The starting design is an antibody Fv that sits across the strands and helices of its target, a winged helix-turn-helix transcriptional regulator from Alphaproteobacteria. All structures and outcomes here are computed predictions, plausible but untested by experiment.

Target sequence: MPNAIRLLATLADPTRAAILDRLRTGPASVSDLVALLPISQPAVSQQLARLREDGLVTAKVQGARRIYQIDPAGFGPLRAWLSRFWETNLDAFRQAAEDDASQAASRGPVQPPACPVPPPEKRQDP

Starting design: VH: QVQLVQSGAEVKKPGASVKVSCKASGYNFDDDRAHWVRQAPGQGLEWMGYIDMIDGQTKYNEKFKGKATMTSDTSASTAYMELSSLRSDDTAVYYCARRDMWSPEYKVYWGQGTTVTVSS VL: DIVMTQSPSTLSASVGDRVTITCKASQSIDDDLAWYQQKPGKAPKLLISDASKLQSGVPSRFSGSGSGTEFTLTISSLQPDDFATYFCQQYLMYPFTFGQGTKLEIK

Here is the predicted structure of the unmutated complex.
């Protein structure tokens, strides 16, 4: 749980969140990110270094540029924490359905409070 | 063709240190991360951590903090791992590995392993 | 840390047999699971990624299934080259962790 809370604090920074949102759709260079964000190139580079230190992104050299992408394993603690939240809701839904089935009342449809969210499929960046 | 070539077997006494190397060849392997994995005799595999080859940033499995120190020489495409204050239970094969996160096909490249034997 | 538990620890089988090895995670790892084969004195060889995706060059008699916390590796018709130790490994989060291994021996 502390790892997930630390990740949430990291993601709360608007600049880091914007960088990660762009990288969600594919790899990007520093110049690609600077083109989208109202901050200087040194500031983007500094945030990328922080994200790499936190294990949230990885990089490679392509010619004279560094290309960045998401490291899914860095998000694992947050994914696991969210999955436990969903598991708790499934237990509540199952209990409500069992309670309805054990009553001799007239049958009515009971909608669950929320549908299960399937786990995100692993994506291959193009 | 990508190859990870590790340094040769080492025999050490308790209390000594050892530095294992892992050099990439057949590809410019100076980006992304080099992972280290240990396997004690007759045992399973334990992930020890990684070093980011771009700038030497590291992430350690907590079990190996203080025991292992990872460094790199990016210009030589070589990662290093030093084990300090060796004990007999540090006897193991130490592998380096690289996960190719940039290929559409998921691939992992492994070095041949370096056997470190610690005996009195 | 996510604990990966394999069963059985040792499996004796004959050429031609269908064998199944299981791997359980201490918490959901979605499908972020790999299967490795390791022969004595050799580095591990990746067989399957993403729980079920067969790697290039790996014979089609190998297959993987499962998601969440329970996973299986199946060899549909065991060949002499398949006698080895098999490991599962999770890569949902750091530290990455491996199962303790299943040694597949010739009967």

Numbering runs sequentially along each chain, and binder residues carry the label VH or VL. On the strand side, VH W102 lies against the target's P27, T58 to K60 and I67 to Q69, while VH D52 and VH D55 form salt bridges with target R52. In the middle, VH R33 and VL Y94 meet at target D71. The rest of CDR-L3 covers the helical surface from target A73 to R79, and VL D30 and VL D32 pair with that arginine.

Each step mutates the incumbent, the best design so far, and is judged against it.

## Step 1: VL Y94→L

VL Y94→L is predicted to impair binding severely. In the starting design, this CDR-L3 tyrosine hydrogen-bonds to target D71 and rests on A73. With leucine, the Fv cannot be placed reliably on the target. Leucine is shorter and has no hydroxyl, so losing the bond to the aspartate is a likely cause. The starting design remains the incumbent.

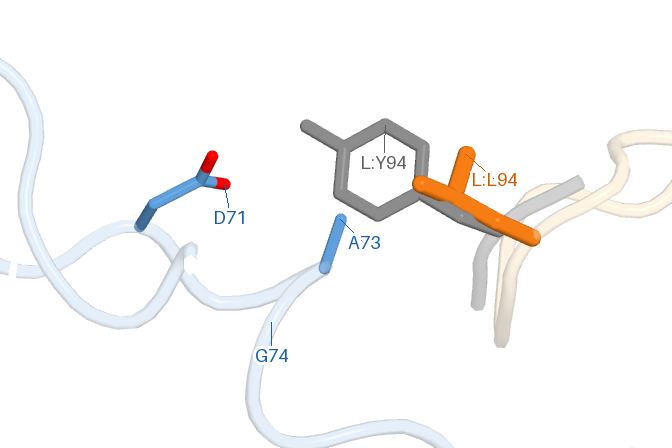
VL Y94→L beside target D71, A73 and G74, with the old side chain gray, the new one orange and target residues blue. In every panel, a dashed line is a polar contact in that particular model; only those that persist from model to model count as bonds in the text.

## Step 2: VH D55→Y and VL L92→Y

Together, VH D55→Y and VL L92→Y come out ahead in the prediction, and both are carried forward in the new incumbent.

In CDR-H2, VH Y55 replaces the salt bridge to target R52 with packing against it, and adds hydrogen bonds to target R66 and Y68. In CDR-L3, VL Y92 covers target G76 and R79, as the leucine did. Elsewhere, VL Y94 gains contact with target G74, VH D52 loses its salt bridge to target R52, and VH I54 leaves target A59.

Aromatic rings can lie along arginine side chains, and that packing, with the new hydrogen bonds, may outweigh the lost charge pairs. Neither mutation can be credited separately.

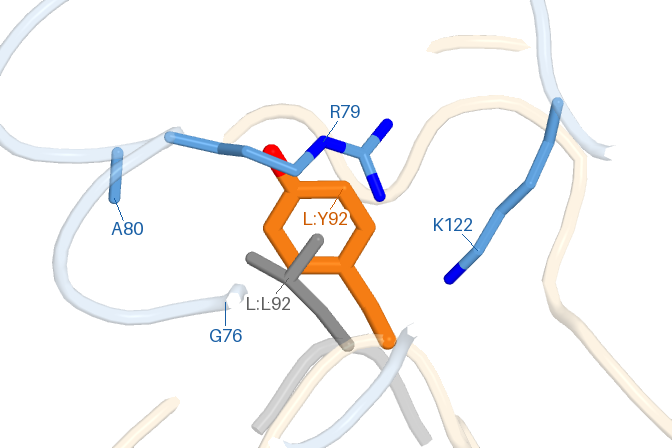
VL L92→Y with target G76, R79, A80 and K122.

## Step 3: VH D30→V

Predicted binding is essentially unchanged by VH D30→V. The CDR-H1 aspartate has no lasting contact with the target, and valine only grazes target K60. The position seems too peripheral for this swap to matter, and the mutation is not kept.

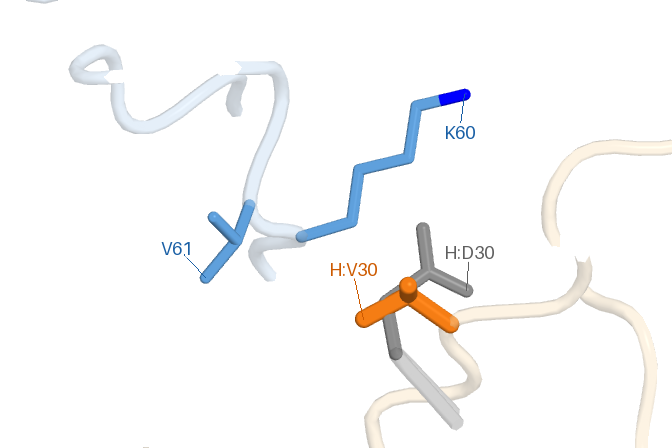
VH D30→V near target K60 and V61.

## Step 4: VH Y55→D and VL Y92→D

With VH Y55→D and VL Y92→D, predicted affinity is much lower. The pair removes the rings lying against target R52 and against target G76 and R79, and no dependable binding arrangement emerges. The starting design accommodates VH D55, so suspicion falls on VL D92, a small charged residue at a packing site, though the reversion may contribute too. Both tyrosines stay.

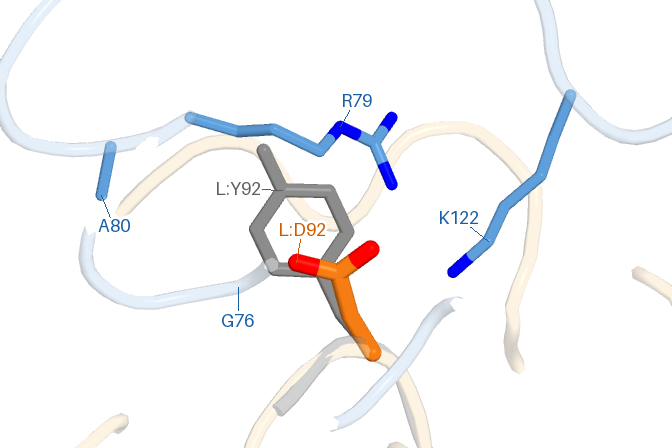
VL Y92→D, overlaid on the incumbent's pose, with target G76, R79 and A80.

## Step 5: VL Y92→W and VL Y94→V

The combination of VL Y92→W and VL Y94→V is predicted to be very harmful. The variant's placement is too uncertain to read new contacts from it. Valine cannot reproduce the hydrogen bond from VL Y94 to target D71, which could suffice as an explanation given step 1. Whether tryptophan alone would fit over target G76 and R79 remains open.

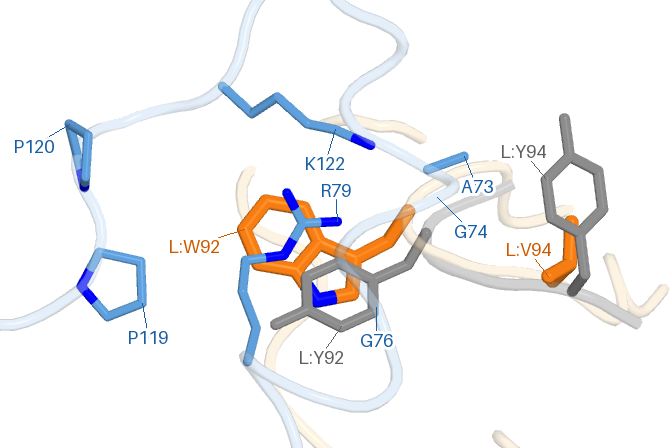
VL Y92→W and VL Y94→V with target A73, G74, G76 and R79.

## Step 6: VH M101→T

VH M101→T is predicted to be harmless, but no improvement. The CDR-H3 methionine leans on target T58 and D71 and has a backbone hydrogen bond to target Q69. Threonine gives up that packing, keeps the backbone bond and adds another hydrogen bond to the same glutamine, while VH I54 regains target A59. The gains and losses appear to cancel, and the incumbent keeps methionine.

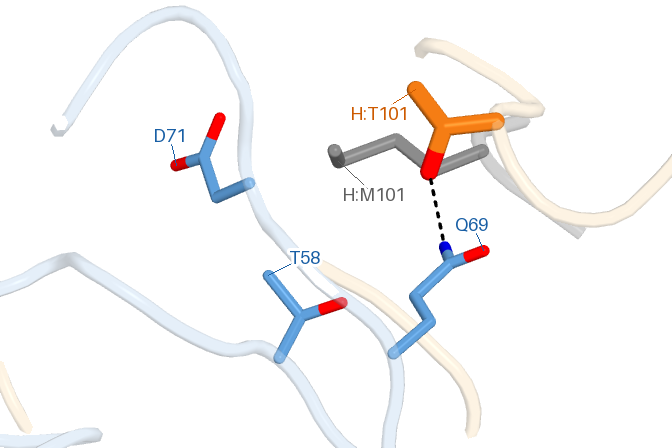
VH M101→T among target T58, Q69 and D71.

## Step 7: VH D52→W and VL D32→E

Predicted binding is sharply reduced by VH D52→W with VL D32→E. In the incumbent, VH D52 only brushes target R52, and VL D32 is equally loose with target R79 and R123. Such faint contacts do not explain the result, and the variant yields no trustworthy complex. Both replacements are larger, so crowding is one possibility.

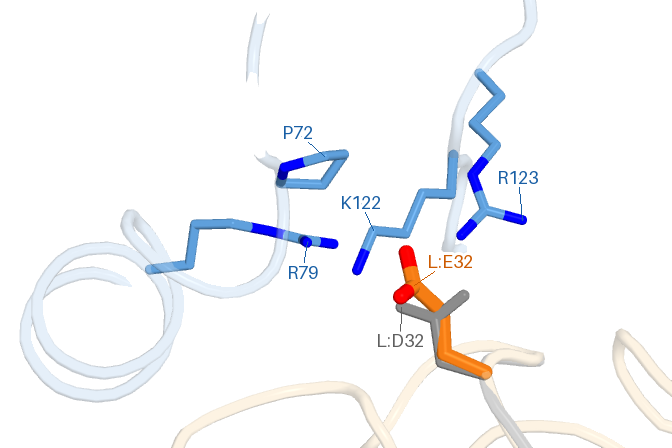
VL D32→E, superimposed on the incumbent's pose, with target P72, R79 and R123.

## Step 8: VH W102→Y and VL F96→I

VH W102→Y paired with VL F96→I comes out far behind in the prediction. The CDR-H3 tryptophan spreads across the target's strands and reaches P27, while VL F96 in CDR-L3 touches target A73. With smaller side chains at both sites, the model finds no convincing fit. Reduced surface coverage is a reasonable inference, but the blame cannot be divided.

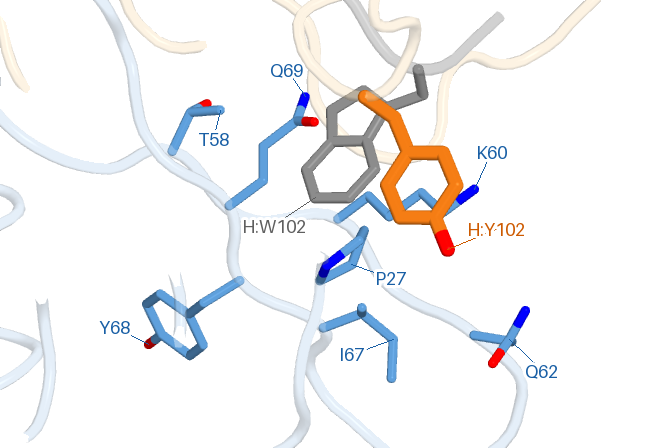
VH W102→Y, placed on the incumbent's pose, with target P27, T58, K60 and I67 to Q69.

## Step 9: VH W102→Q and VL D30→L

Mutating VH W102→Q alongside VL D30→L is predicted to impair binding greatly. Flexible, polar glutamine lacks the broad ring that covers the target's strands, and leucine cannot keep the salt bridge from VL D30 in CDR-L1 to target R79. Either loss could explain why the Fv no longer has a well-defined position.

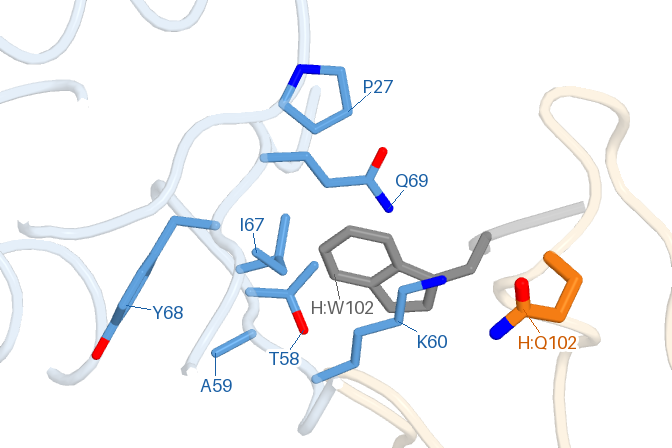
VH W102→Q, overlaid on the incumbent's pose, with target P27, T58 to K60 and I67 to Q69.

## Step 10: VL Y94→M

Predicted affinity is lower with VL Y94→M. Methionine holds on to target A73 but loses the tyrosine's hydrogen bond to target D71 and its packing against D71 and G74. The penalty is milder than for leucine in step 1, perhaps because an unbranched chain adapts more easily, although the backgrounds differ. Hydrophobic contact alone seems unable to replace this tyrosine.

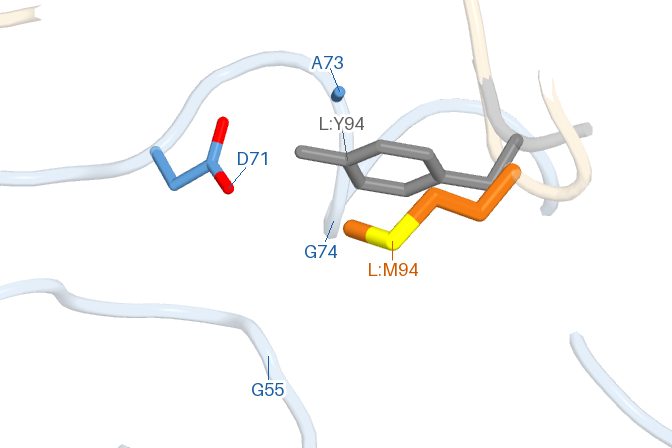
VL Y94→M with target G55, D71, A73 and G74.

## Step 11: VL M93→Q and VL Y94→L

The variant carrying VL M93→Q and VL Y94→L falls far behind in the prediction. VL M93 ordinarily lies on target G76 and P77, a nonpolar patch that may suit glutamine less well, but no reliable complex is available to check. Since VL Y94→L is already very damaging alone in step 1, this says little about its neighbour.

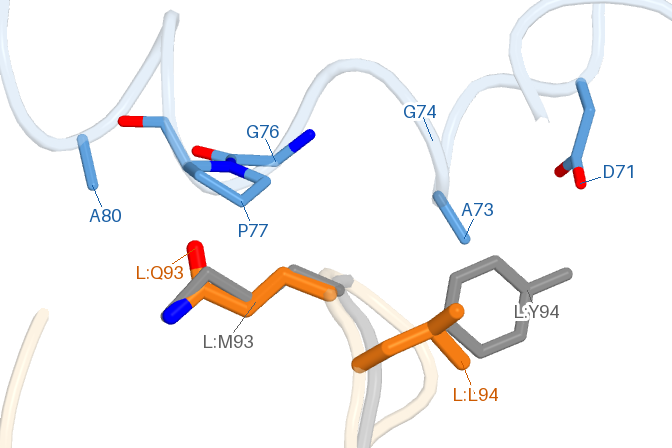
VL M93→Q and VL Y94→L, set on the incumbent's pose, with target D71, A73, G74, G76 and P77.

## Step 12: VL D32→F

On its own, VL D32→F is predicted to be strongly harmful. The CDR-L1 aspartate makes only glancing contact with target R79 and R123. Phenylalanine finds new packing on target P72, but nearby VL D30 loses its salt bridge to target R79. A bulky, neutral ring probably disturbs the acidic surroundings of that arginine, showing how a new contact can come at a neighbour's expense.

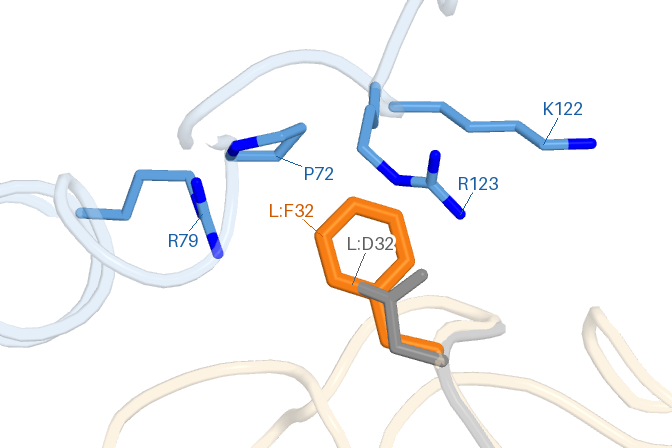
VL D32→F beside target P72, R79, K122 and R123.

## Step 13: VL S28→R and VL Y92→R

Predicted binding drops steeply with VL S28→R and VL Y92→R. VL S28 in CDR-L1 makes no consistent contact, whereas VL Y92 sits against target G76 and R79. The variant has no credible docked position. Repulsion between VL R92 and target R79 is a natural explanation, although the two added charges are not tested apart.

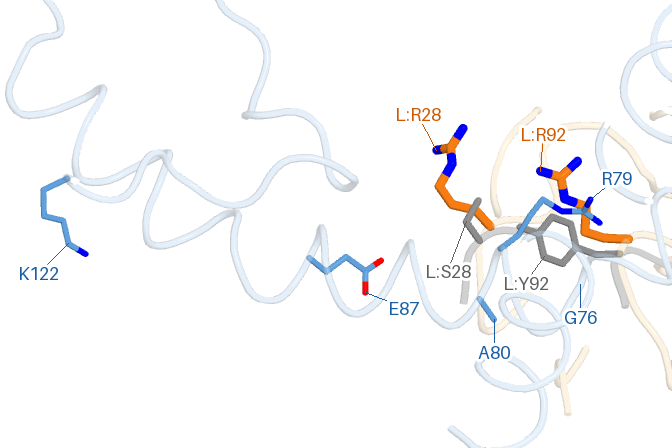
VL S28→R and VL Y92→R with target G76, R79, A80 and E87.

## Step 14: VH M101→K and VL Y94→L

For VH M101→K with VL Y94→L, predicted affinity is far lower. Both original residues touch target D71. Lysine might in principle pair with that aspartate, but the complex is too uncertain to show such a bond. Whatever the lysine does, it fails to rescue a design lacking VL Y94.

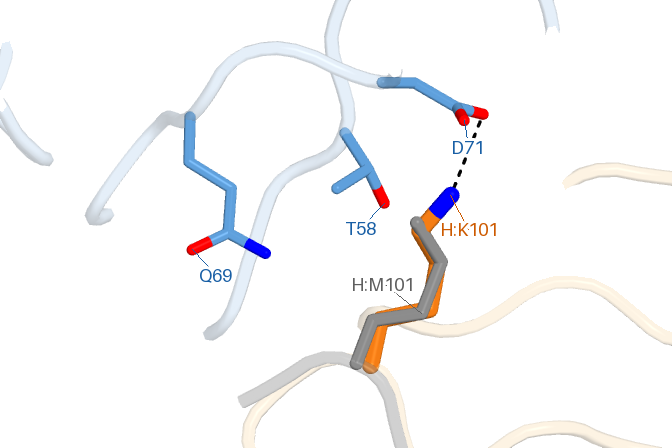
VH M101→K near target T58, Q69 and D71.

## Step 15: VL Y92→F

VL Y92→F is predicted to improve binding, and this variant replaces the incumbent from step 2. Phenylalanine keeps the contacts with target G76 and R79 and extends them to A80. Only a hydroxyl is removed, which suggests that a fully nonpolar ring settles better on the helix, where glycine and alanine leave room for it.

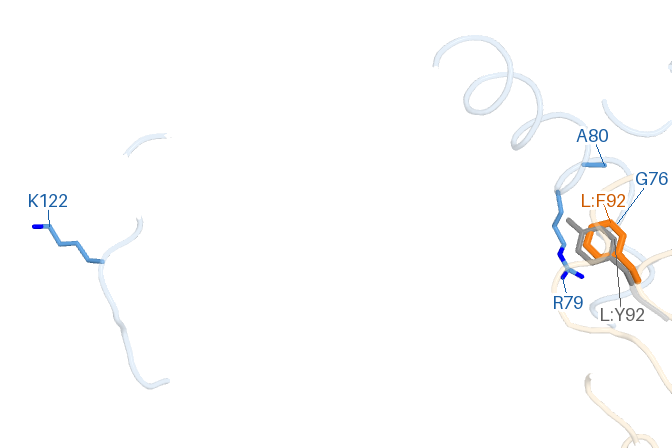
VL Y92→F against target G76, R79 and A80.

## Step 16: VH R33→A

VH R33→A leaves predicted binding greatly reduced. The CDR-H1 arginine forms a salt bridge with target D71. Alanine has neither the charge nor the reach, and the model can no longer seat the Fv with confidence. This single mutation points to the charge pair as an anchor, and the arginine stays.

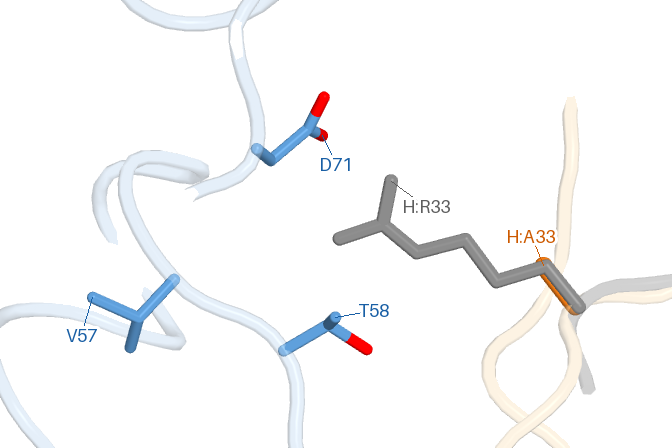
VH R33→A, superimposed on the incumbent's pose, with target V57, T58 and D71.

## The resulting design

The best design overall comes from step 15 and differs from the start by VH D55→Y and VL L92→F. Its predicted affinity is much higher than the starting design's, and its interface is modelled with moderate confidence.

Final design: VH: QVQLVQSGAEVKKPGASVKVSCKASGYNFDDDRAHWVRQAPGQGLEWMGYIDMIYGQTKYNEKFKGKATMTSDTSASTAYMELSSLRSDDTAVYYCARRDMWSPEYKVYWGQGTTVTVSS VL: DIVMTQSPSTLSASVGDRVTITCKASQSIDDDLAWYQQKPGKAPKLLISDASKLQSGVPSRFSGSGSGTEFTLTISSLQPDDFATYFCQQYFMYPFTFGQGTKLEIK

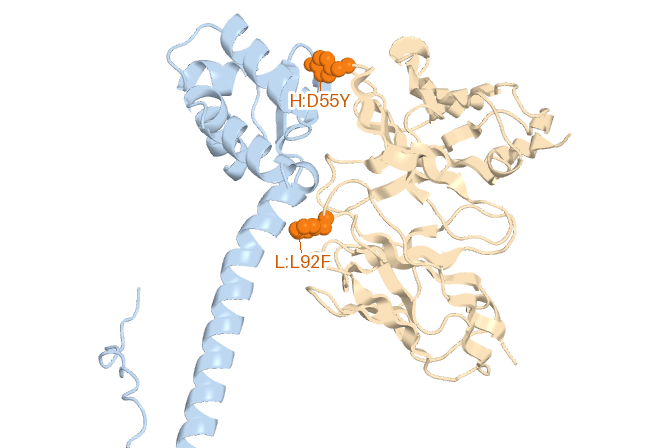
The final complex, with the target pale blue, the binder pale orange, and the side chains of VH Y55 and VL F92 as orange spheres.

## What this target wants

At the centre, the predictions favor meeting target D71 with both a positive charge, VH R33, and a hydrogen-bonding ring, VL Y94. Single mutations support each.

Over target G76, R79 and A80, they favor a nonpolar ring at VL 92, with phenylalanine ahead of tyrosine. Beside it, they favor aspartates at VL 30 and VL 32, both salt-bridged to target R79 in the final model.

On the strand side, they favor tyrosine at VH 55 against target R52 and R66, and the broad tryptophan at VH 102, though the evidence for both comes from paired mutations. There is some freedom at VH 30, which tolerates valine, and at VH 101, which tolerates threonine.

The predictions argue against aliphatic residues at VL 94, truncation of VH R33 and a bulky ring at VL 32. More tentatively, they also disfavor either charge at VL 92 and smaller side chains at VH 102.